User: Here is the target, a DUF3630 family protein from an unclassified Okeania: MTQQQIATSPGLLEQLQELLQHPDFGFDVEIEQLTGATIYTFDTERSNFDLILESQSAILMQYYFIPSPDGEIDYWDVEFKKAHQIESVQKFLDLIK

The starting binder is a nanobody: QVQLQESGGGSVQAGGSLTLSCAASGYGAVILIMGWFRQAPGKENEGVAAIRIRGGSTTYADSVKGRFTISRDNAKDTVYLRMNSLKPEDTAIYYCASLALLLDTGTPRNYWGQGTQVTVSS

The predicted pose of the binder on its target:
């Protein structure tokens, strides 16, 4: 069982939350029932994203492919998904371009 | 860590219906995707259906499209697989599976249930 915690700077989560209230992003926000994490869900033209905020963790899950009616992309293959530790607002902005 | 509990398997005549359910519980993890795989005797695992927990997007194997429906109960972290128009080739052990993000390591992990038998008689 891995015990390593991903930490963020003390002001980062506040800064991300302020940015994420901006209406241009079109975020869907939900509290995850199992953990109480706040999850911001959004898409760009190239990727699907879930930004997961819990305690001092800010992790951006990026789905590499957009699902299609043909079913060619399997959400299940973890090797096509990336988890990014978000240590700064700039890193977040760079990843979602 | 995530634990998955399947239920609802059994035997049915061809043309019949069954509904499987999978309840997820866990500590320190965010569940991102849940779904079902199956393994028939002598065959490799086959993905059957999956649902993205956020947004509700679904995907299905071609062999079950139009007959099976995956759905989610938001209040319980439970997913269901409604299987209609069952055929003998649907006979398999069905496994619930999930992709979750472990918050303490920031890494995604797959989790599997114990499996439930579905048998379809001709």
């Amino acid at each position: 069982m891995t015990q390593q915690q991903i930490a963020t700077s003390p002001g980062l989560l506040e800064q991300l939350q302020e940015l994420l209230q901006h209406p241009d992003f079109g975020f869907d926000v939900e509290i995850e029932q199992l953990t109480g994490a706040t999850i911001y869900t959004f898409d760009t033209e190239r990727s699907n994203f879930d930004l997961i905020l819990e305690s001092q963790s800010a992790i951006l899950m990026q789905y590499y492919f957009i699902p299609s009616p043909d079913g060619e992309i399997d959400y299940w293959d973890v090797e096509f998904k990336k988890a990014h530790q978000i240590e700064s607002v700039q890193k977040f902005l760079d990843l979602i371009k | 860590q995530v634990q998955l509990q399947e239920s609802g398997g059994g035997s049915v005549q061809a043309g019949g219906s069954l509904t499987l359910s999978c309840a997820a519980s866990g500590y320190g993890a965010v569940i991102l995707i849940m779904g079902w795989f199956r393994q028939a005797p002598g065959k490799e695992n086959e993905g059957v259906a999956a649902i993205r927990i956020r947004g509700g997007s679904t995907t299905y194997a071609d062999s079950v499209k139009g007959r099976f429906t995956i759905s989610r109960d938001n209040a319980k972290d439970t997913v269901y697989l409604r299987m209609n128009s069952l055929k003998p080739e649907d006979t398999a052990i069905y496994y619930c599976a999930s992709l979750a993000l472990l918050l303490d390591t920031g890494t995604p992990r797959n989790y599997w249930g114990q499996g439930t038998q579905v048998t379809v008689s001709s």

Where do they meet?

Expert: Mostly along the target's strands, around I39, D50, M61 and Y63, and at a loop bearing W76. Numbering is sequential along each chain, with no antibody scheme. All structures and binding changes here are computed, not measured.

User: Each trial edits the parent sequence, the best design so far. True or false: the L32I, R52S, P108F variant would outperform it.

Expert: Binder L32 touches target M61, R52 pairs with target D50, and P108 rests on target A83. False: it is predicted to underperform, with no reliable placement. Serine probably cannot replace arginine's salt bridge, though the edits are not separated.

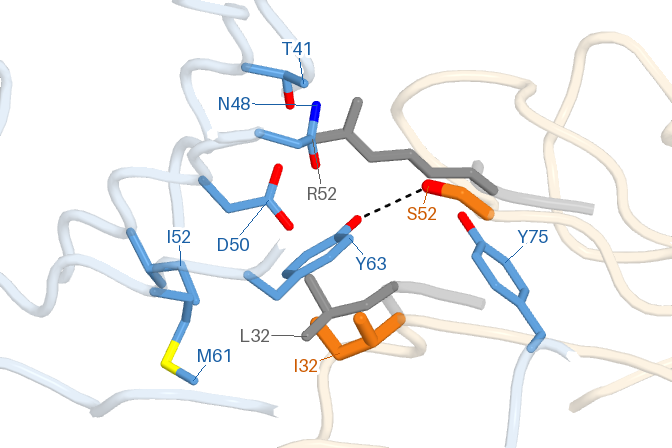
R52S and L32I near target D50 and M61, with old side chains gray, new ones orange and target residues blue. Throughout, dashed lines are the polar contacts of just the one model drawn; the discussion ignores those that don't recur across predictions.

User: What do V30Y, I33L and A97P do to affinity?

Expert: Binder V30 meets target I39, while I33 and A97 flank target W76. The edits reduce predicted affinity and leave the pose uncertain. Proline may distort the backbone at the base of CDR3.

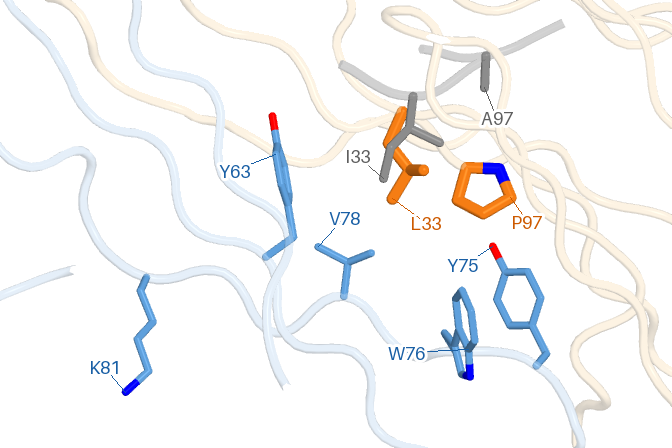
I33L and A97P beside target Y63 and W76.

User: Would M34D, R52V and L99E be a step backward?

Expert: Binder M34 grazes target W76, R52 pairs with target D50, and L99 touches target K81. Yes, predicted binding worsens, and no clear pose emerges. Aspartate may unsettle a normally buried position, while valine cannot form a salt bridge.

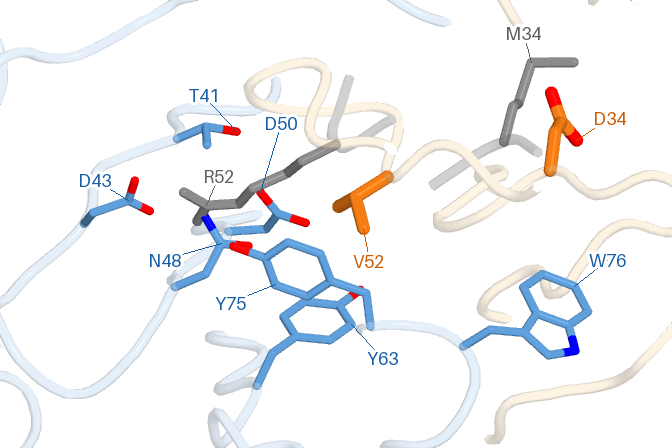
R52V and M34D with target D50, Y63 and W76.

User: Would swapping in M34V, G35Y and R52Y improve our hit?

Expert: Binder M34 and G35 skim target W76, and R52 bridges to target D50. No, it is a predicted setback, with contacts unresolved. The tyrosines may crowd the interface while sacrificing a useful charge.

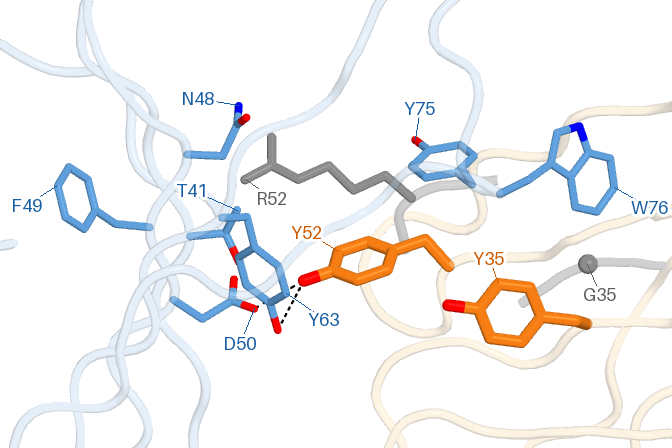
R52Y and G35Y near target D50 and W76.

User: Does binding survive A97L, L103W and T105S intact?

Expert: In CDR3, A97 touches target W76, L103 meets target E54, and T105 brushes target Q85. No, it is predicted to weaken. Placement is uncertain, but leucine and tryptophan may be too bulky here.

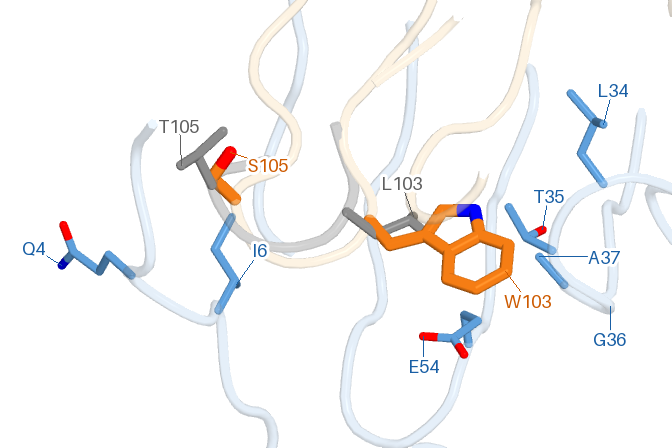
L103W and T105S overlaid on the parent's pose, near target T35 and E54.

User: Rate S98F with P108R as a modification to binding.

Expert: Binder S98 only grazes target W76, and P108 lies against target A83. Harmful, most likely, by prediction. No dependable pose results, though arginine might be repelled by target K81 nearby.

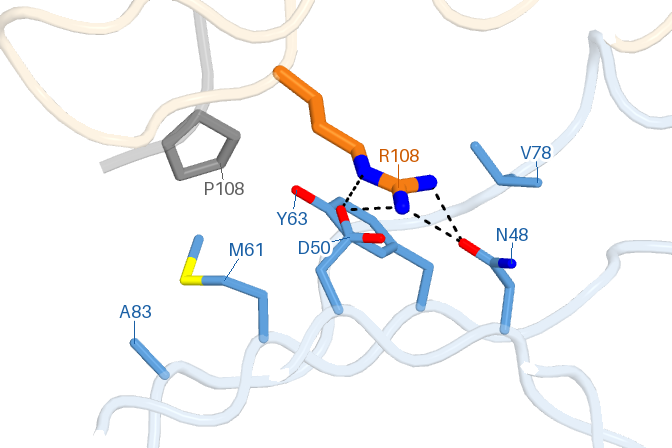
P108R among target M61, Y63 and A83.

User: True or false: A29V, L99G and G106D would outperform the parent sequence.

Expert: Binder A29 has no lasting contact, L99 meets target K81, and G106 skims target I59 and A83. False: the variant is expected to underperform, and its pose is unclear. Moving glycine's flexibility to another position may reshape CDR3.

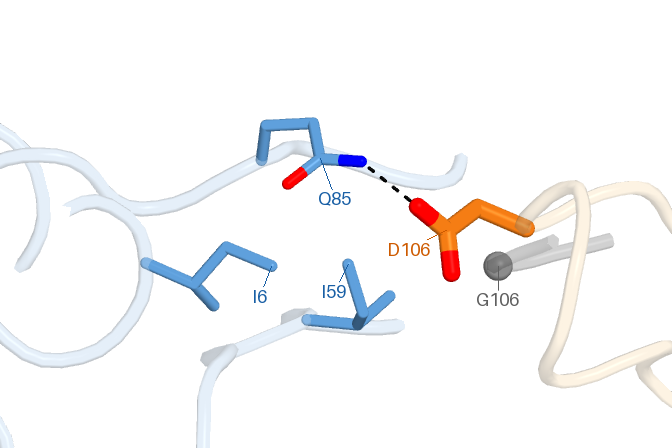
G106D near target I59 and Q85.

User: What do V30I and L99A do to affinity?

Expert: Binder V30 sits against target I39, and L99 against target K81. They raise predicted affinity, so both enter the parent sequence. I30 reaches target L34 and I52 as well as I39, and A99 settles against target W76. Isoleucine's extra carbon plausibly fills a hydrophobic patch, while alanine may ease crowding. Either could account for the gain.

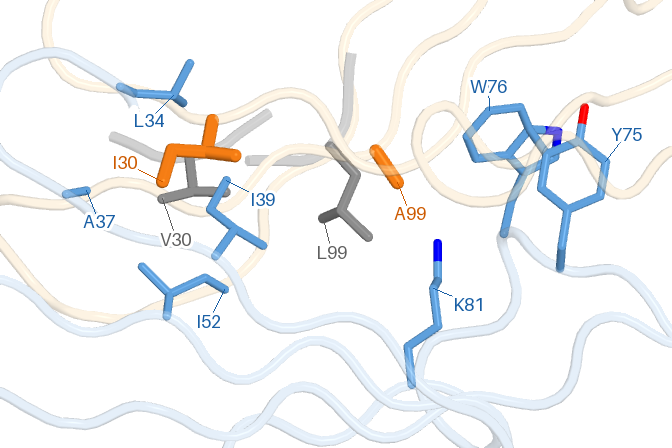
V30I and L99A with target L34, I39, I52 and W76.

User: Would I33W with R52H be a step backward?

Expert: Binder I33 now nestles among target Y63, F65 and W76, and R52 bridges target D43 and D50. Yes, predicted binding worsens sharply, without a trustworthy pose. Tryptophan may overfill the aromatic cluster, and the shorter, mostly neutral histidine seems ill suited to two aspartates.

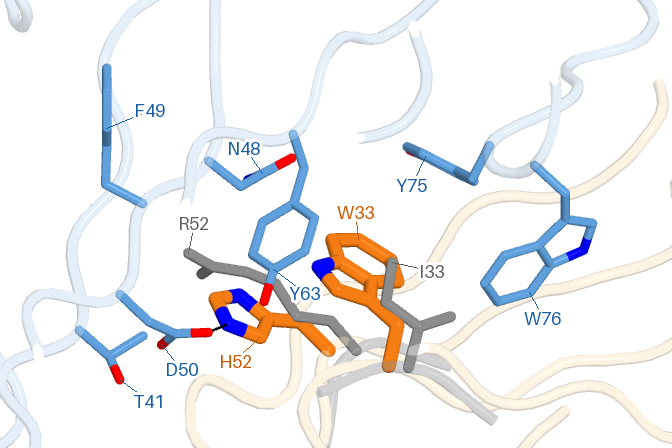
R52H and I33W near target D50, Y63 and W76.

User: Would switching to L32K, L101R and L103N improve our hit?

Expert: Binder L32 and L101 share target M61, L101 also covers target I52 and I59, and L103 meets target E54. No, a large setback is predicted. The new contacts are unknown, but burying two charges against hydrophobic strands is probably costly.

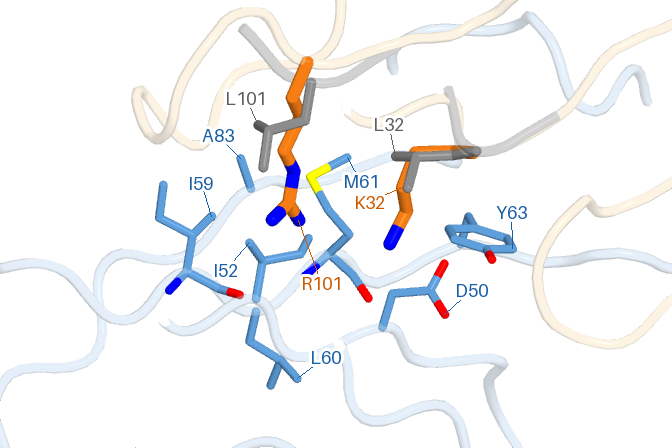
L32K and L101R laid onto the parent's pose, by target I52, I59 and M61.

User: Does binding survive I30V, G35N and L103I intact?

Expert: Binder I30 covers target L34, I39 and I52, G35 grazes target W76, and L103 touches target E54. No, modelled binding weakens greatly and the pose is unresolved. Valine may give up packing, while asparagine may not fit where glycine does.

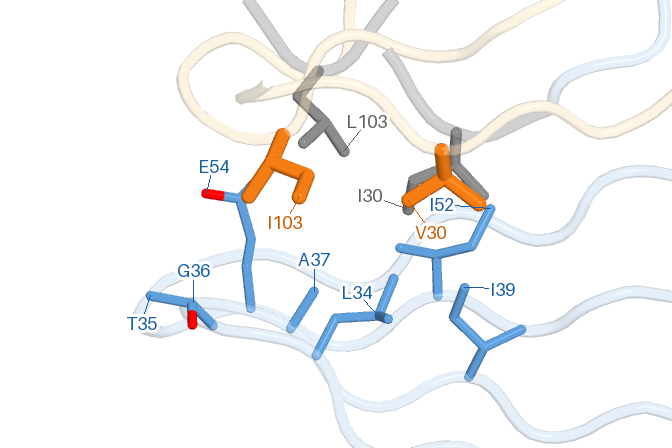
I30V and L103I beside target I39, I52 and E54.

User: Rate G35V, G55S and T59D for binding.

Expert: Binder G35 and G55 lightly contact target W76 and E30 respectively, and T59 leans on target Y75. Most likely very harmful, the predictions say, with no settled placement. The glycines may occupy tight spaces, and aspartate is a poor partner for an aromatic face.

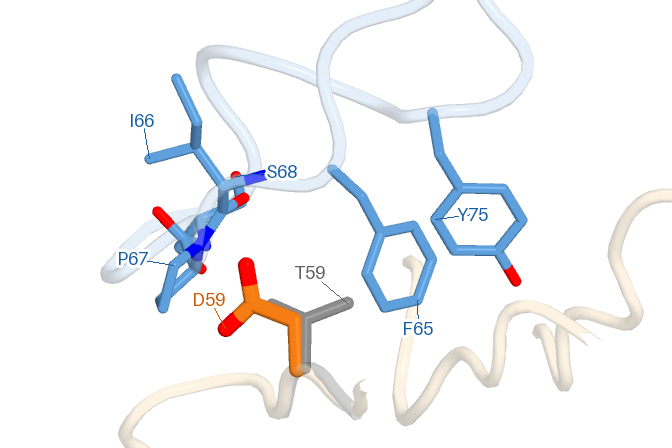
T59D superimposed on the parent's pose, near target F65 and Y75.

User: True or false: S98T with N110L would outperform the parent sequence.

Expert: Binder S98 brushes target W76, and N110 hydrogen-bonds to target K81. False: it is predicted to fall far short. The pose is doubtful, but leucine cannot accept that hydrogen bond, which may contribute.

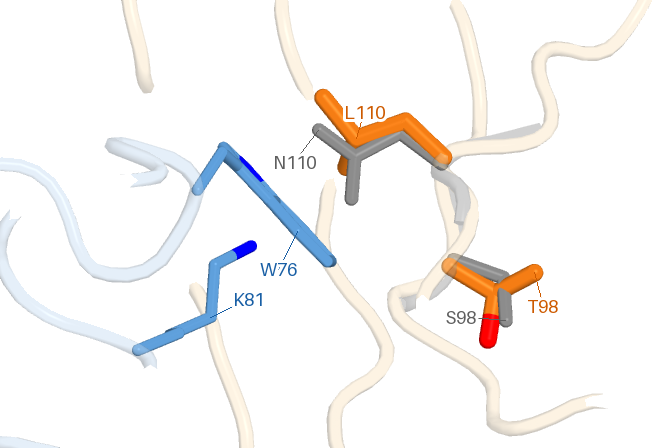
N110L and S98T overlaid on the parent's pose, beside target W76 and K81.

User: What do I30L, I51F and A97P do to affinity?

Expert: Binder I30 lies in the patch around target I39, I51 has no consistent partner, and A97 touches target W76. They greatly reduce predicted affinity, leaving no reliable contacts. Proline or the bulky phenylalanine may disturb the nanobody's own fold, so leucine cannot be singled out.

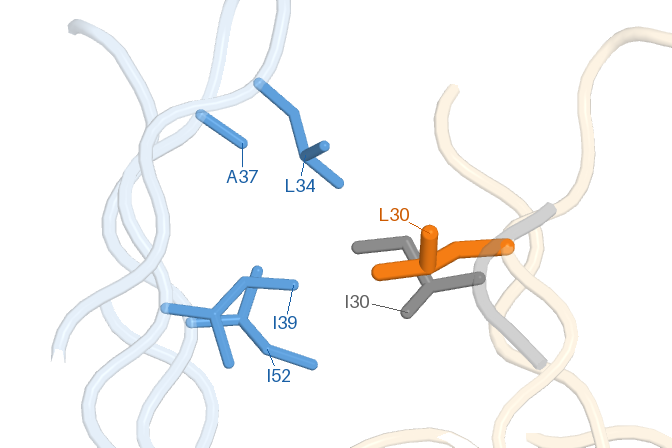
I30L among target L34, I39 and I52.

User: Would I33R, A99E and P108E be a step backward?

Expert: Binder I33 contacts target Y63, F65 and W76, A99 also meets that tryptophan, and P108 skims target M61 and A83. Yes, computed binding is far worse, with no convincing pose. One of the new charges may be buried without a partner.

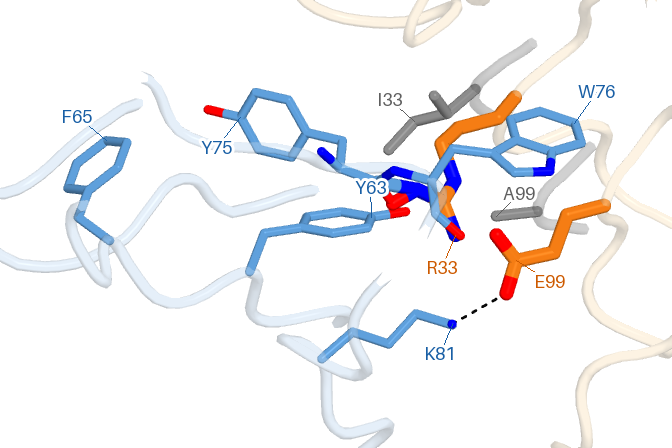
I33R and A99E near target Y63, W76 and K81.

User: Would the S98D, A99M variant improve our hit?

Expert: Binder S98 just reaches target W76, while A99 rests against it. No, it is a major predicted setback, with placement uncertain. Methionine may crowd the tryptophan, and aspartate may be poorly accommodated inside CDR3.

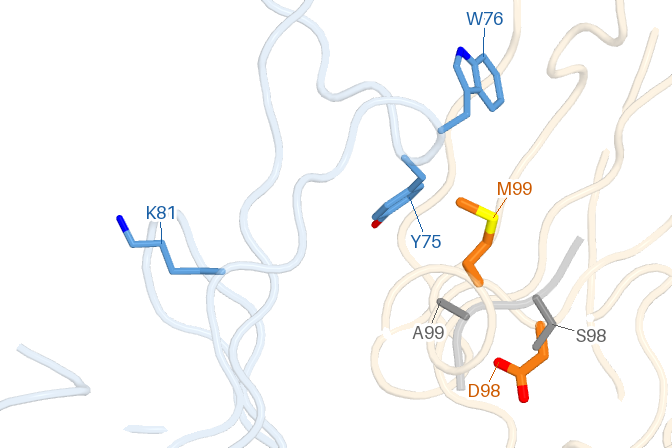
A99M and S98D beside target Y75, W76 and K81.

User: Does binding survive I33R, A99N and P108E intact?

Expert: Binder I33 sits in the target's aromatic cluster, A99 against target W76, and P108 at the edge of target M61 and A83. Yes, and predicted binding improves greatly, making this the parent sequence.

The pose shifts. Binder R33 takes over the salt bridge to target D50 from R52, N99 hydrogen-bonds to target Y63, and E108 pairs with target K81. Only position 99 distinguishes this from the I33R, A99E, P108E variant, so asparagine's advantage over glutamate is isolated. A compact, neutral amide probably suits these aromatic surroundings better than a charge.

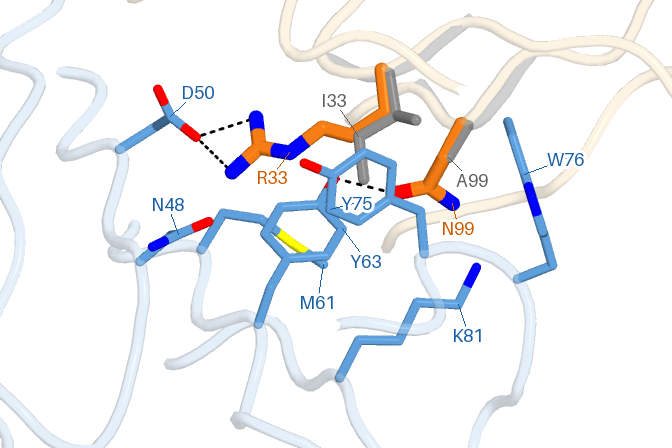
I33R and A99N with target D50, Y63, W76 and K81.

User: Rate N99A with N110D as a modification.

Expert: Binder N99 hydrogen-bonds to target Y63, and N110 to target K81 and the W76 backbone. Most likely very harmful to predicted binding, and no firm pose remains. Alanine cannot keep the bond to tyrosine, although either edit could be responsible.

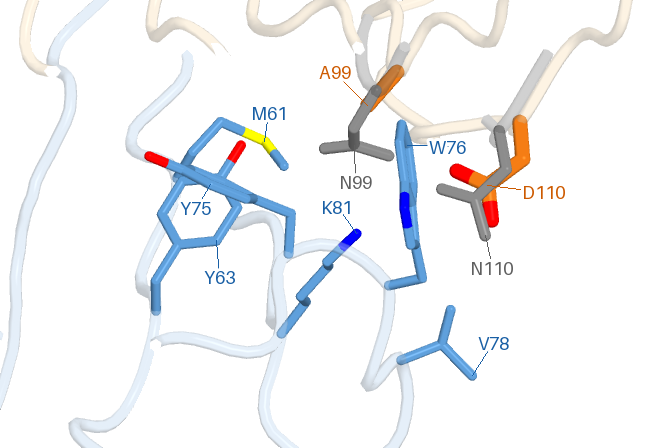
N99A and N110D near target Y63, W76 and K81.

User: True or false: A29V, R33I and N110D would outperform the parent sequence.

Expert: Binder A29 lacks a stable contact, R33 pairs with target D50, and N110 bonds to target W76 and K81. True: the variant is predicted to outperform it, and all three edits are kept.

V29 grazes target T35, I33 lies against target Y63, Y75 and W76, and D110 forms a salt bridge with target K81. Binder R52 also regains target D50. Aromatic packing and charge pairing may both help. Since D110 is tolerated here, losing N99 looks the likelier cause of the previous trial's drop.

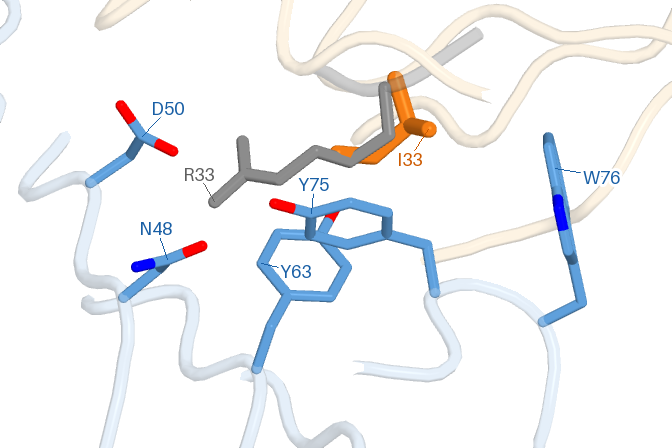
R33I among target D50, Y63, Y75 and W76.

User: Which design is best overall?

Expert: That last one, predicted to bind far better than the start, with a confidently modelled interface. It carries A29V, V30I, L99N, P108E and N110D: QVQLQESGGGSVQAGGSLTLSCAASGYGVIILIMGWFRQAPGKENEGVAAIRIRGGSTTYADSVKGRFTISRDNAKDTVYLRMNSLKPEDTAIYYCASNALLLDTGTERDYWGQGTQVTVSS

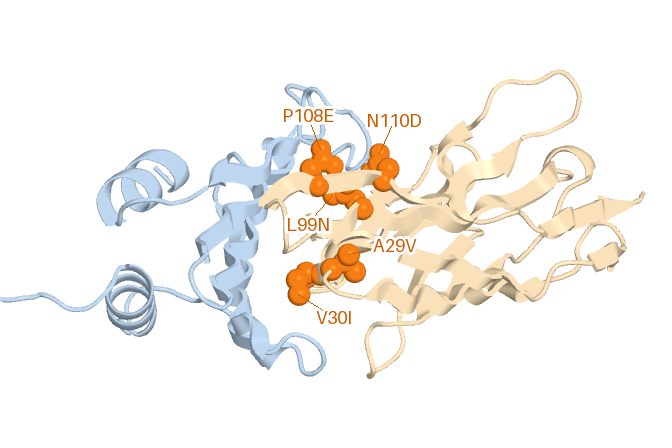
The final complex, with the target pale blue, the binder pale orange and side chains that differ from the start as orange spheres.

User: What does this target want from a binder?

Expert: The predictions favor aliphatic side chains over the target's strands: binder I30 on target I39, L32 on target M61, and L101 on target I52 and I59. Around target W76, they favor binder I33 and F37 alongside small A50 and A97.

The favored polar partners are binder R52 for target D43 and D50, R54 for target E30, neutral N99 for target Y63, and acidic E108 and D110 for target K81.

They disfavor glutamate at binder position 99. Less certainly, because the edits come in groups, they argue against replacing binder R52, enlarging G35, putting proline at 97, or placing positive charges at 32 and 101.